# Designing an antibody against a KTSC domain

The target is a KTSC domain-containing protein from Pseudomonadota, possibly a single domain of a larger protein.

Target sequence: MEMIAVHSSAMTAVGYDPATRRMRIRFEQGHSYDFCGVPSAIHNGLMAAVSKGAYYNQHIRDRYQC

The site spans the N-terminal stretch (E2 to H7), strand residues T12, A13, Y16 and R26, loop residue P18, and a helical surface from S40 to K52. The binder is an antibody Fv with a heavy chain (HC) and a light chain (LC).

Starting sequences: VH: QVQLVQSGAEVKKPGSSVKVSCKASGGSLSSHYVSWVRQAPGQGLEWMGWIIPSSGSANYAQKFQGRVIITADESSNTAYMELNSLKSEDTAVYYCAKYETFRIDEESDVKILIPDIWGQGTMVTVSS VL: DIVLTQTPLSLPVSLGDQASISCRSSQSLLYSGGNSFLHWYLQKPGQSPKLLIYKASDRASGVPDRFSGSGSGTDFTLKISRVEAEDLGVYFCSQNLQTPIYTFGAGTKLELK

In silico complex, binder last:
Amino acid sequence: MEMIAVHSSAMTAVGYDPATRRMRIRFEQGHSYDFCGVPSAIHNGLMAAVSKGAYYNQHIRDRYQC
Amino acid sequence: QVQLVQSGAEVKKPGSSVKVSCKASGGSLSSHYVSWVRQAPGQGLEWMGWIIPSSGSANYAQKFQGRVIITADESSNTAYMELNSLKSEDTAVYYCAKYETFRIDEESDVKILIPDIWGQGTMVTVSS
Amino acid sequence: DIVLTQTPLSLPVSLGDQASISCRSSQSLLYSGGNSFLHWYLQKPGQSPKLLIYKASDRASGVPDRFSGSGSGTDFTLKISRVEAEDLGVYFCSQNLQTPIYTFGAGTKLELK
């Protein structure tokens, strides 16, 4: 899974594999977390979001636990 | 080595629509994002939007929201850009560009996405 | 919205001259760890843009070492140490701080005197 640099106060990189629906987020503190069963629309919304931190809290946090 | 080949030049009347194709060869279109960028004669480059070909999810620059539709067909390894309600100011060369990943540094697994592979461009002329 | 301002818009040169092109961003383009999300493209007459420099200073594959990029944050420079005929065309700076969204400067036309 390739980790792609993003500009955000909350996260520094996002990786997504559409075949497995796995997503990885690297947060500003340096920790990475994996998410499972992530629809591609959720990943697309994260990449398009003006505030990726707000998007994460509204749509991803506590929802796609492996 | 991936190459992008676009459909041929088109002449259109105001109010009509155009659909430009962008076919990849020598590799998969779906590995990363594809953008569409246009250039009016003598002008600079204007980003129109992007698509994730594997999911079909697209996003558009605000200026084109409601008039542009970007799609992809993985089975034909082809992306499309449709621009509706054409005006004379839409006269431009339209490019597709495939993003590639580049290392951010030697020790990181993080990469940066940069449009690196461009189609040859498609001239769309809108005249009455 | 991030605005890139290039100067000059036209740069007449003789072959063998050194050329210098500036790009200024309305916002800092720094990414975590000190890299800048600023890139340079060359568009030769009748051709599509070609990536020359990425992350302010890294040359893309196959780009001659007479091209060098510098700068960080908001102020960036592209230099050509000895202009060759194949270098003529329009140079664009580009930024992708909000990847996958890209914006471009207005371009600098490098042309013969």

Numbering is sequential along each chain, and residues without HC or LC belong to the target. All structures and binding effects here are a prediction model's presumably reasonable guesses, not measurements. Each design modifies the reference, the best design so far, and its replacements are kept only if it improves on it.

## 1. HC S57R

HC S57, in CDR-H2, rests against N44. Is arginine here predicted to weaken the interaction?

Yes, the modelled interaction weakens. Arginine keeps N44 and reaches A41, while LC F37 settles against A5. A long, charged side chain probably gains little on this helix, where it finds no acidic partner.

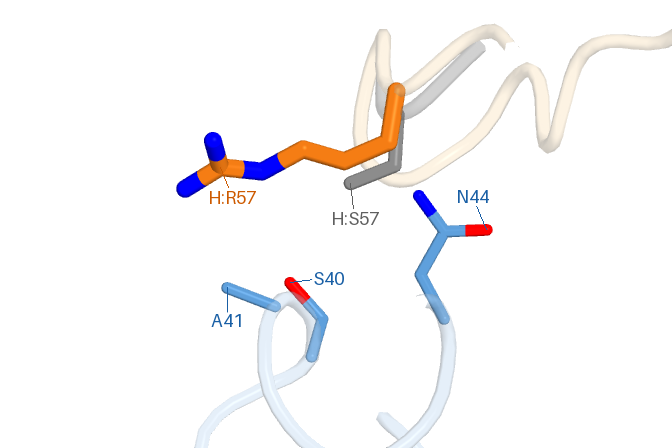
HC S57R beside S40, A41 and N44, with the old side chain gray, the new one orange and target residues blue. Each close-up shows one of several predicted models, with close polar atoms joined by dashes; the text follows the consensus of the predictions, so the two can differ.

## 2. HC V110E and HC K111Y

In CDR-H3, HC V110 lies against A5 and A13. HC K111 forms a salt bridge with E2 and backbone hydrogen bonds with M3 and A5. Are these replacements expected to disrupt association?

Yes, predicted association suffers greatly. Tyrosine keeps the backbone bonds but loses the salt bridge. Glutamate pairs with R26 but leaves A5, and LC Y31 loses its packing against T12. Placing a charge on the small alanine patch may be costly, though this design cannot separate the two replacements.

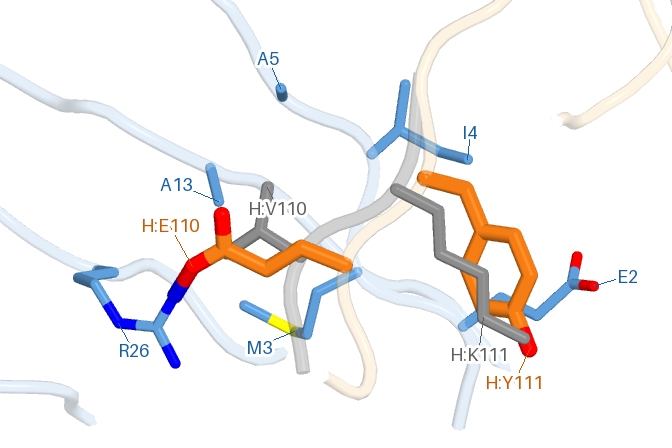
HC V110E and HC K111Y with E2, M3, A5, A13 and R26.

## 3. HC S57D and HC L113P

HC S57 touches N44, and HC L113 in CDR-H3 touches I4. What binding outcome is predicted for aspartate and proline?

Computed binding is about unchanged, and the reference stays. Aspartate adds a hydrogen bond to S40, proline still covers I4, and HC W50 loses A48. Gains and losses may roughly cancel.

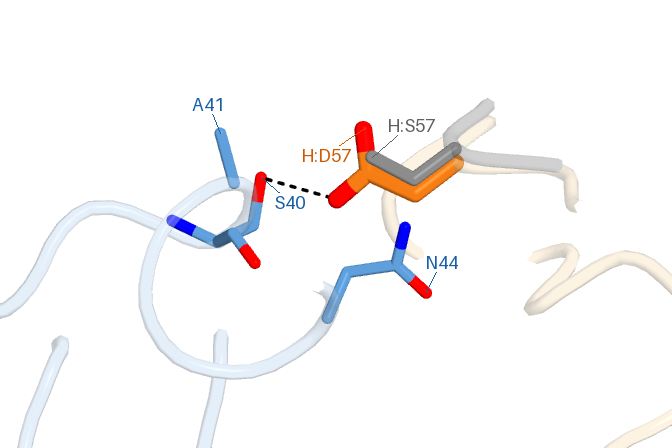
HC S57D near S40, A41 and N44.

## 4. HC T101P

HC T101, in CDR-H3, sits against E2 and hydrogen-bonds to it. Does proline weaken the modelled interaction?

Yes, severely, and the antibody can no longer be placed reliably on the target. Proline has neither a hydroxyl nor a backbone NH to donate, and it restricts the backbone. It probably removes the E2 bond and may distort the loop.

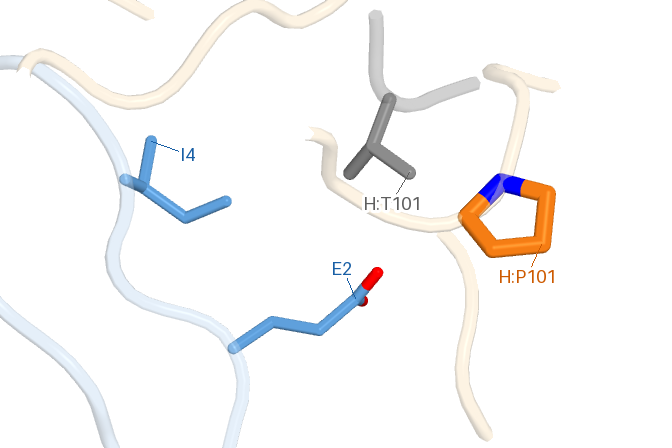
HC T101P, overlaid on the reference pose, near E2 and I4.

## 5. HC Y33R and LC F37L

HC Y33 grazes H43 and M47, while LC F37 just reaches A5. Does replacing these rings disrupt the predicted association?

Yes, the predicted loss is large, with no dependable binding pose. Such light contacts hardly explain this. One or both rings may support the surrounding antibody loops.

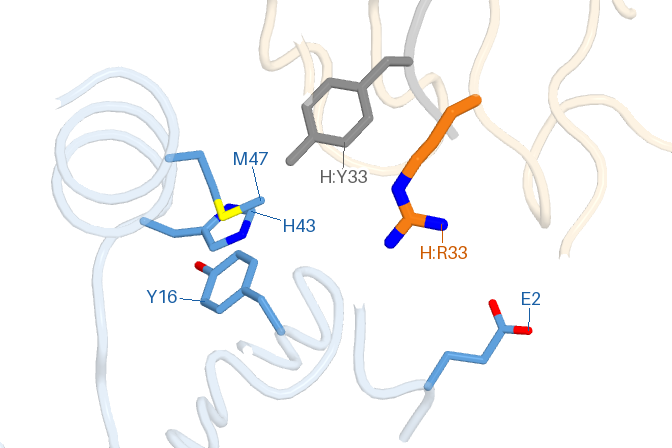
HC Y33R with E2, Y16, H43 and M47.

## 6. HC H32Y and LC F37Y

HC H32, in CDR-H1, hydrogen-bonds to E2, and LC F37 brushes A5. How is binding expected to respond to tyrosine at both?

Predicted binding is greatly impaired. HC Y32 keeps the E2 bond and LC Y37 skims A5 and V6, but LC Y31 stops packing against T12. The larger side chains may displace neighbours, although the contacts explain little of so large a drop.

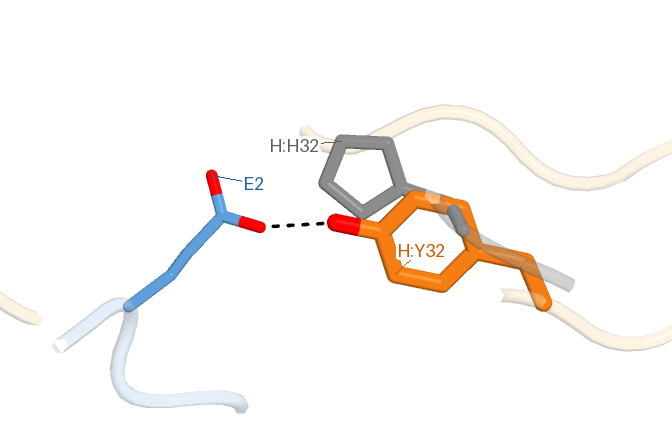
HC H32Y beside E2.

## 7. HC A58R and LC Y31F

HC A58 has no consistent target contact. LC Y31, in CDR-L1, lies against A5 and T12 and hydrogen-bonds to the T12 backbone. Do these replacements weaken the computed interaction?

Yes, it is predicted to weaken. Phenylalanine retains A5 but loses T12, and arginine finds no steady partner. The missing hydroxyl is a plausible cause, though an indirect effect of arginine remains possible.

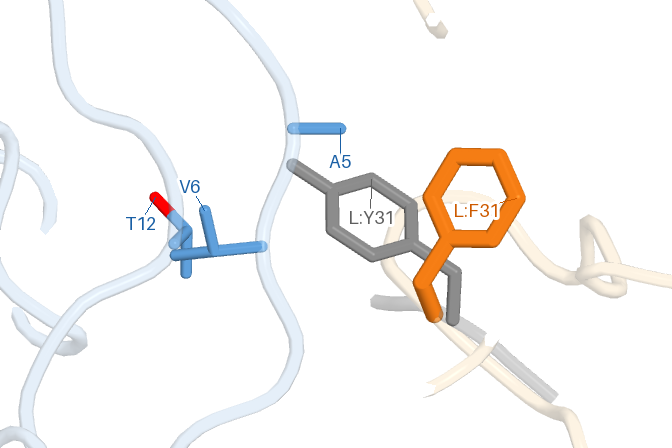
LC Y31F with A5, V6 and T12.

## 8. HC K111Y

HC K111 pairs its charge with E2 and its backbone with M3 and A5. Is tyrosine alone predicted to disrupt association?

No, modelled association is promoted, and this design becomes the reference. The backbone bonds persist and the ring lies against E2. A broad ring may be worth more than a salt bridge that competes with water. The result also points to HC V110E as the harmful replacement in design 2.

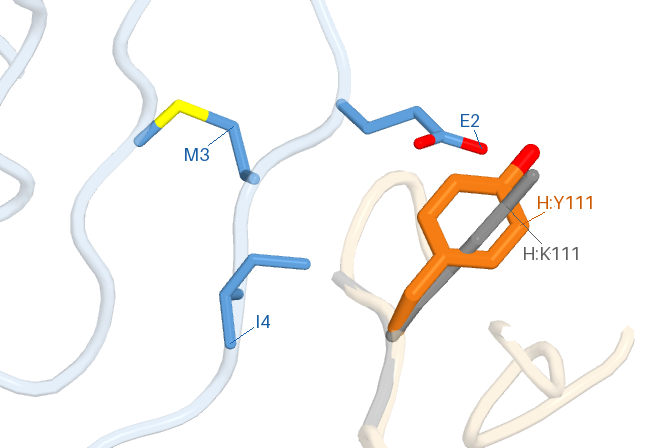
HC K111Y with E2, M3 and I4.

## 9. HC H32G and LC T99Y

HC H32 hydrogen-bonds to E2, and LC T99 in CDR-L3 lightly meets I4, A5 and M47. What do glycine and tyrosine do to predicted binding?

Computed binding is impaired. Tyrosine presses against I4, V6 and M47, but glycine leaves E2 and HC T101 also loses its bond there. N44 contact shifts from HC S57 to HC S55. The new ring may nudge the target out of position, or glycine may loosen CDR-H1.

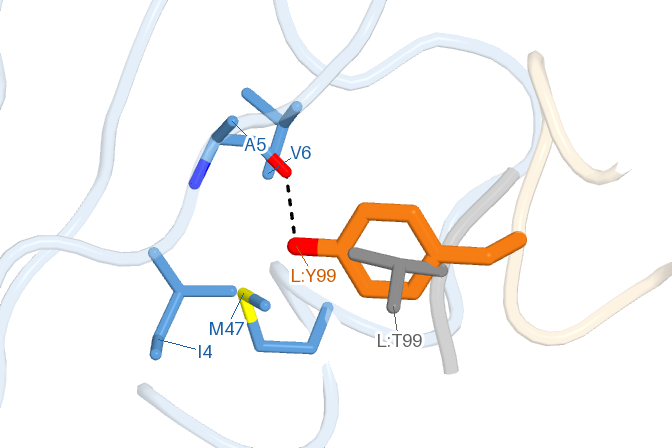
LC T99Y among I4, A5, V6 and M47.

## 10. HC S54Y and HC S57T

In CDR-H2, HC S54 only brushes P18, while HC S57 rests against N44. Are tyrosine and threonine expected to weaken the interaction?

No, the predicted interaction tightens, and both replacements enter the reference. Tyrosine spreads over Y16, P18 and S40, and threonine keeps N44. Aromatic rings pair well with proline and with other rings, so the added coverage is a plausible reason, though neither replacement is tested alone.

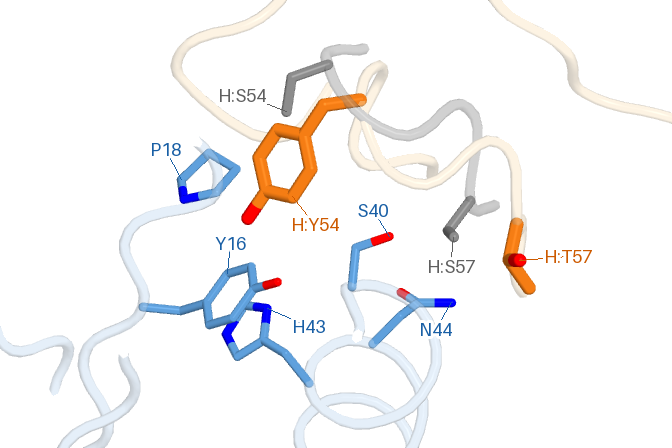
HC S54Y and HC S57T with Y16, P18, S40, H43 and N44.

## 11. HC S108T and HC L113W

HC S108 makes no lasting target contact, and HC L113 covers I4. Do these larger residues disrupt the modelled association?

Yes, predicted association is weaker. Threonine stays clear of the target. Tryptophan reaches both I4 and M47, but HC T101 loses E2 entirely. The bulky ring may gain its contact by pushing another part of CDR-H3 away.

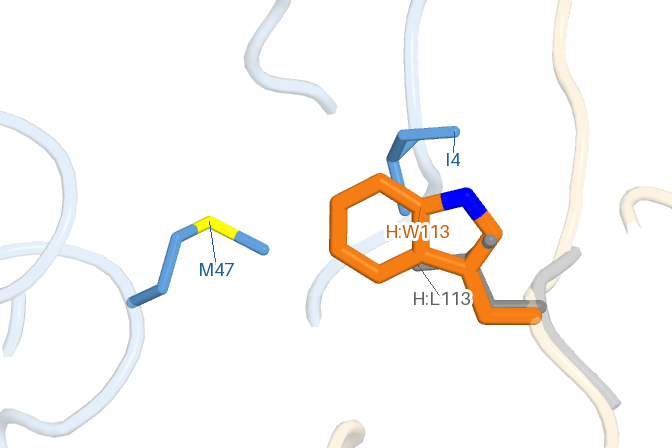
HC L113W with I4 and M47.

## 12. LC L30V

LC L30, in CDR-L1, makes only glancing contact with H7. What outcome is expected from valine?

Predicted binding is essentially unchanged, so the reference stands. Valine grazes H7 too, suggesting that this peripheral position contributes little with either side chain.

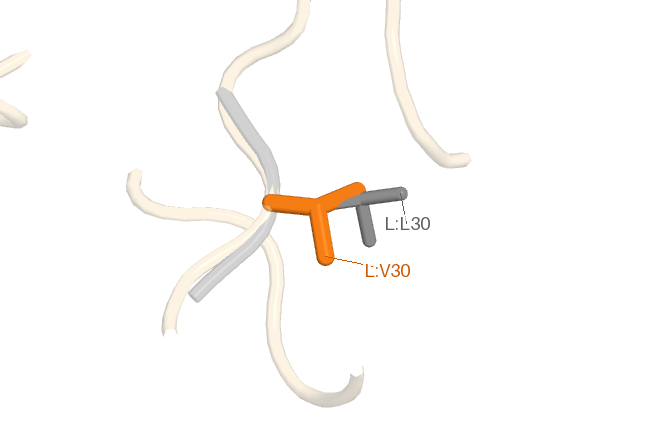
LC L30V, with no target residue near enough to be drawn.

## 13. HC Y111K

HC Y111 lies against E2 and bonds through its backbone to M3 and A5. Does restoring lysine weaken the computed interaction?

Yes, the modelled interaction weakens, although the E2 salt bridge returns and HC Y54 gains a hydrogen bond to H43. The backbone bonds remain, but packing against E2 is lost. As in design 8, the ring appears more useful than the complementary charge.

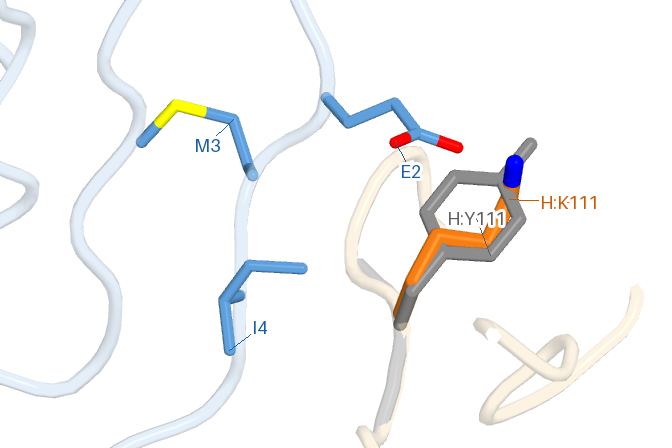
HC Y111K with E2, M3 and I4.

## 14. HC S55V and LC P100S

HC S55 skims S40 and N44, and LC P100 in CDR-L3 rests against M47. Is this pair predicted to disrupt association?

Yes, computed association declines despite several new contacts. Valine meets S40 and N44, serine bonds to the A48 backbone, and LC T99 bonds to the M47 backbone and K52. However, HC T57 loses N44 and the proline's contact with M47 is gone. Valine may suit this polar spot poorly, or CDR-L3 may need proline's rigidity.

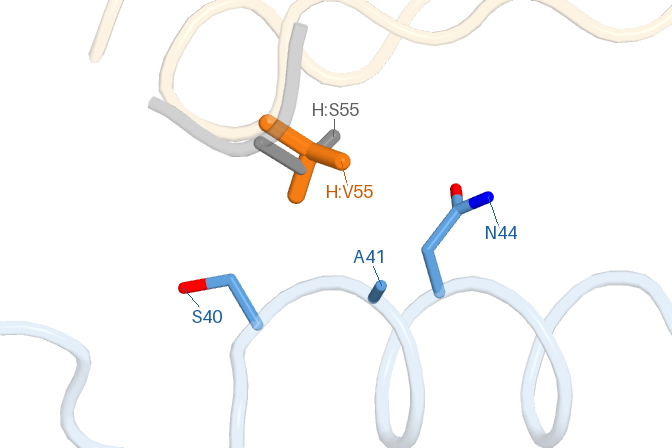
HC S55V near S40, A41 and N44.

## 15. HC W50K and HC V110L

HC W50, in CDR-H2, touches A48, while HC V110 nestles against M3, A5 and A13. How does modelled binding fare with lysine and leucine?

Predicted binding is badly impaired. Lysine makes no steady contact, and leucine keeps only M3. Two nonpolar patches lose cover together, and either loss could account for the decline.

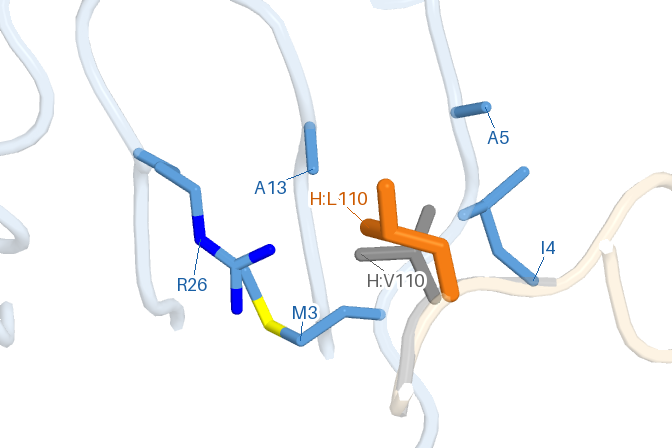
HC V110L with M3, A5, A13 and R26.

## 16. HC Y111L and LC P100E

HC Y111 covers E2 and pairs with the M3 and A5 backbone, while LC P100 touches M47. Are leucine and glutamate expected to weaken the interaction?

Yes, the predicted weakening is large, and no trustworthy pose emerges. Leucine lacks the flat ring, and glutamate brings a charge beside nonpolar M47 while freeing the loop's backbone. Either could be responsible.

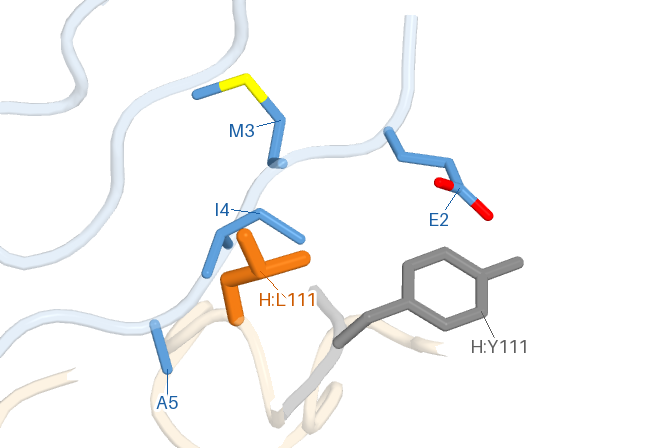
HC Y111L, overlaid on the reference pose, near E2, M3, I4 and A5.

## 17. HC T57W and HC L113D

HC T57 contacts N44, and HC L113 contacts I4. Do tryptophan and aspartate disrupt the computed association?

Yes, predicted association is heavily disrupted, leaving the antibody's placement uncertain. Aspartate is a poor partner for nonpolar I4, and tryptophan may crowd the helix. Both ideas fit the earlier designs, but neither is isolated.

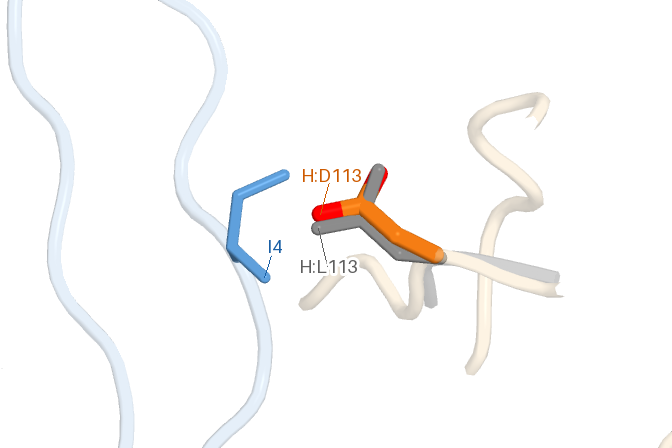
HC L113D, overlaid on the reference pose, beside I4.

## 18. HC H32S and HC T101S

HC H32 now only grazes E2, while HC T101 sits against E2 and hydrogen-bonds to it. What is predicted for serine at both?

Modelled binding improves, and both replacements are kept. HC S32 makes no steady contact, HC S101 preserves the E2 bond, and HC W50 gains M47. Smaller side chains may let the antibody seat better while retaining the useful hydroxyl, although their separate contributions are unknown.

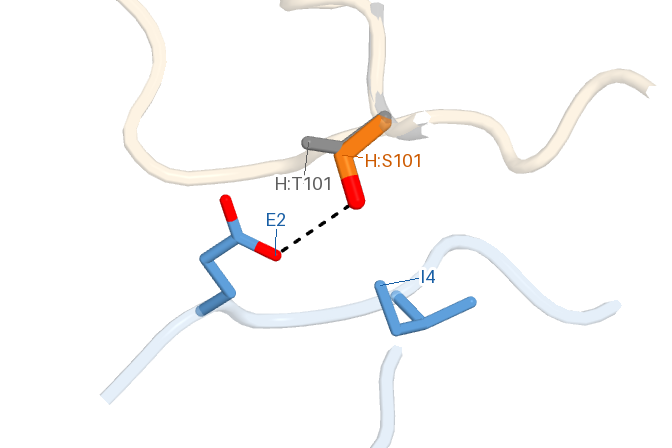
HC T101S with E2 and I4.

## The resulting antibody

Design 18 is the best overall, with a confidently modelled interface and far better predicted binding than the start. It carries HC H32S, HC S54Y, HC S57T, HC T101S and HC K111Y.

Final sequences: VH: QVQLVQSGAEVKKPGSSVKVSCKASGGSLSSSYVSWVRQAPGQGLEWMGWIIPYSGTANYAQKFQGRVIITADESSNTAYMELNSLKSEDTAVYYCAKYESFRIDEESDVYILIPDIWGQGTMVTVSS VL: DIVLTQTPLSLPVSLGDQASISCRSSQSLLYSGGNSFLHWYLQKPGQSPKLLIYKASDRASGVPDRFSGSGSGTDFTLKISRVEAEDLGVYFCSQNLQTPIYTFGAGTKLELK

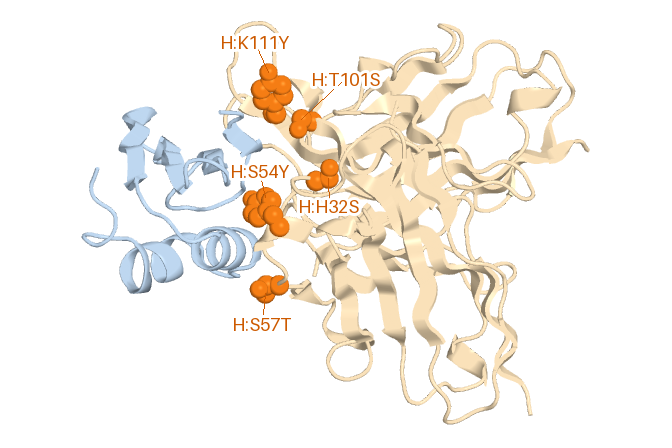
The whole final complex, with the target pale blue, the binder pale orange and side chains that differ from the start as orange spheres.

## What this target wants

The predictions favor a CDR-H3 that pairs its backbone with M3 and A5. At that position, HC 111, tyrosine against E2 is preferred to lysine. Around it they favor a small hydroxyl at HC 101 for E2, valine at HC 110 over A5 and A13, and a moderate nonpolar side chain at HC 113 for I4. HC D109 supplies a salt bridge to R26.

On the helical side, the favored design places HC W50 against M47 and A48, and HC Y54 across Y16, P18 and S40. Small polar residues, HC S55, HC T57 and HC N59, hydrogen-bond to N44, the threonine through its backbone. LC Y31 bonds to the T12 backbone and shares A5 with LC F37, while LC L97 covers H7.

The clearest predicted liabilities are proline at HC 101, arginine at HC 57 and glutamate at HC 110. Paired replacements also suggest avoiding charge or great bulk at HC 113, and leaving HC Y33, HC W50, LC Y31, LC F37 and LC P100 alone. Extra contacts or salt bridges do not by themselves improve predicted binding, particularly when existing contacts are lost in exchange.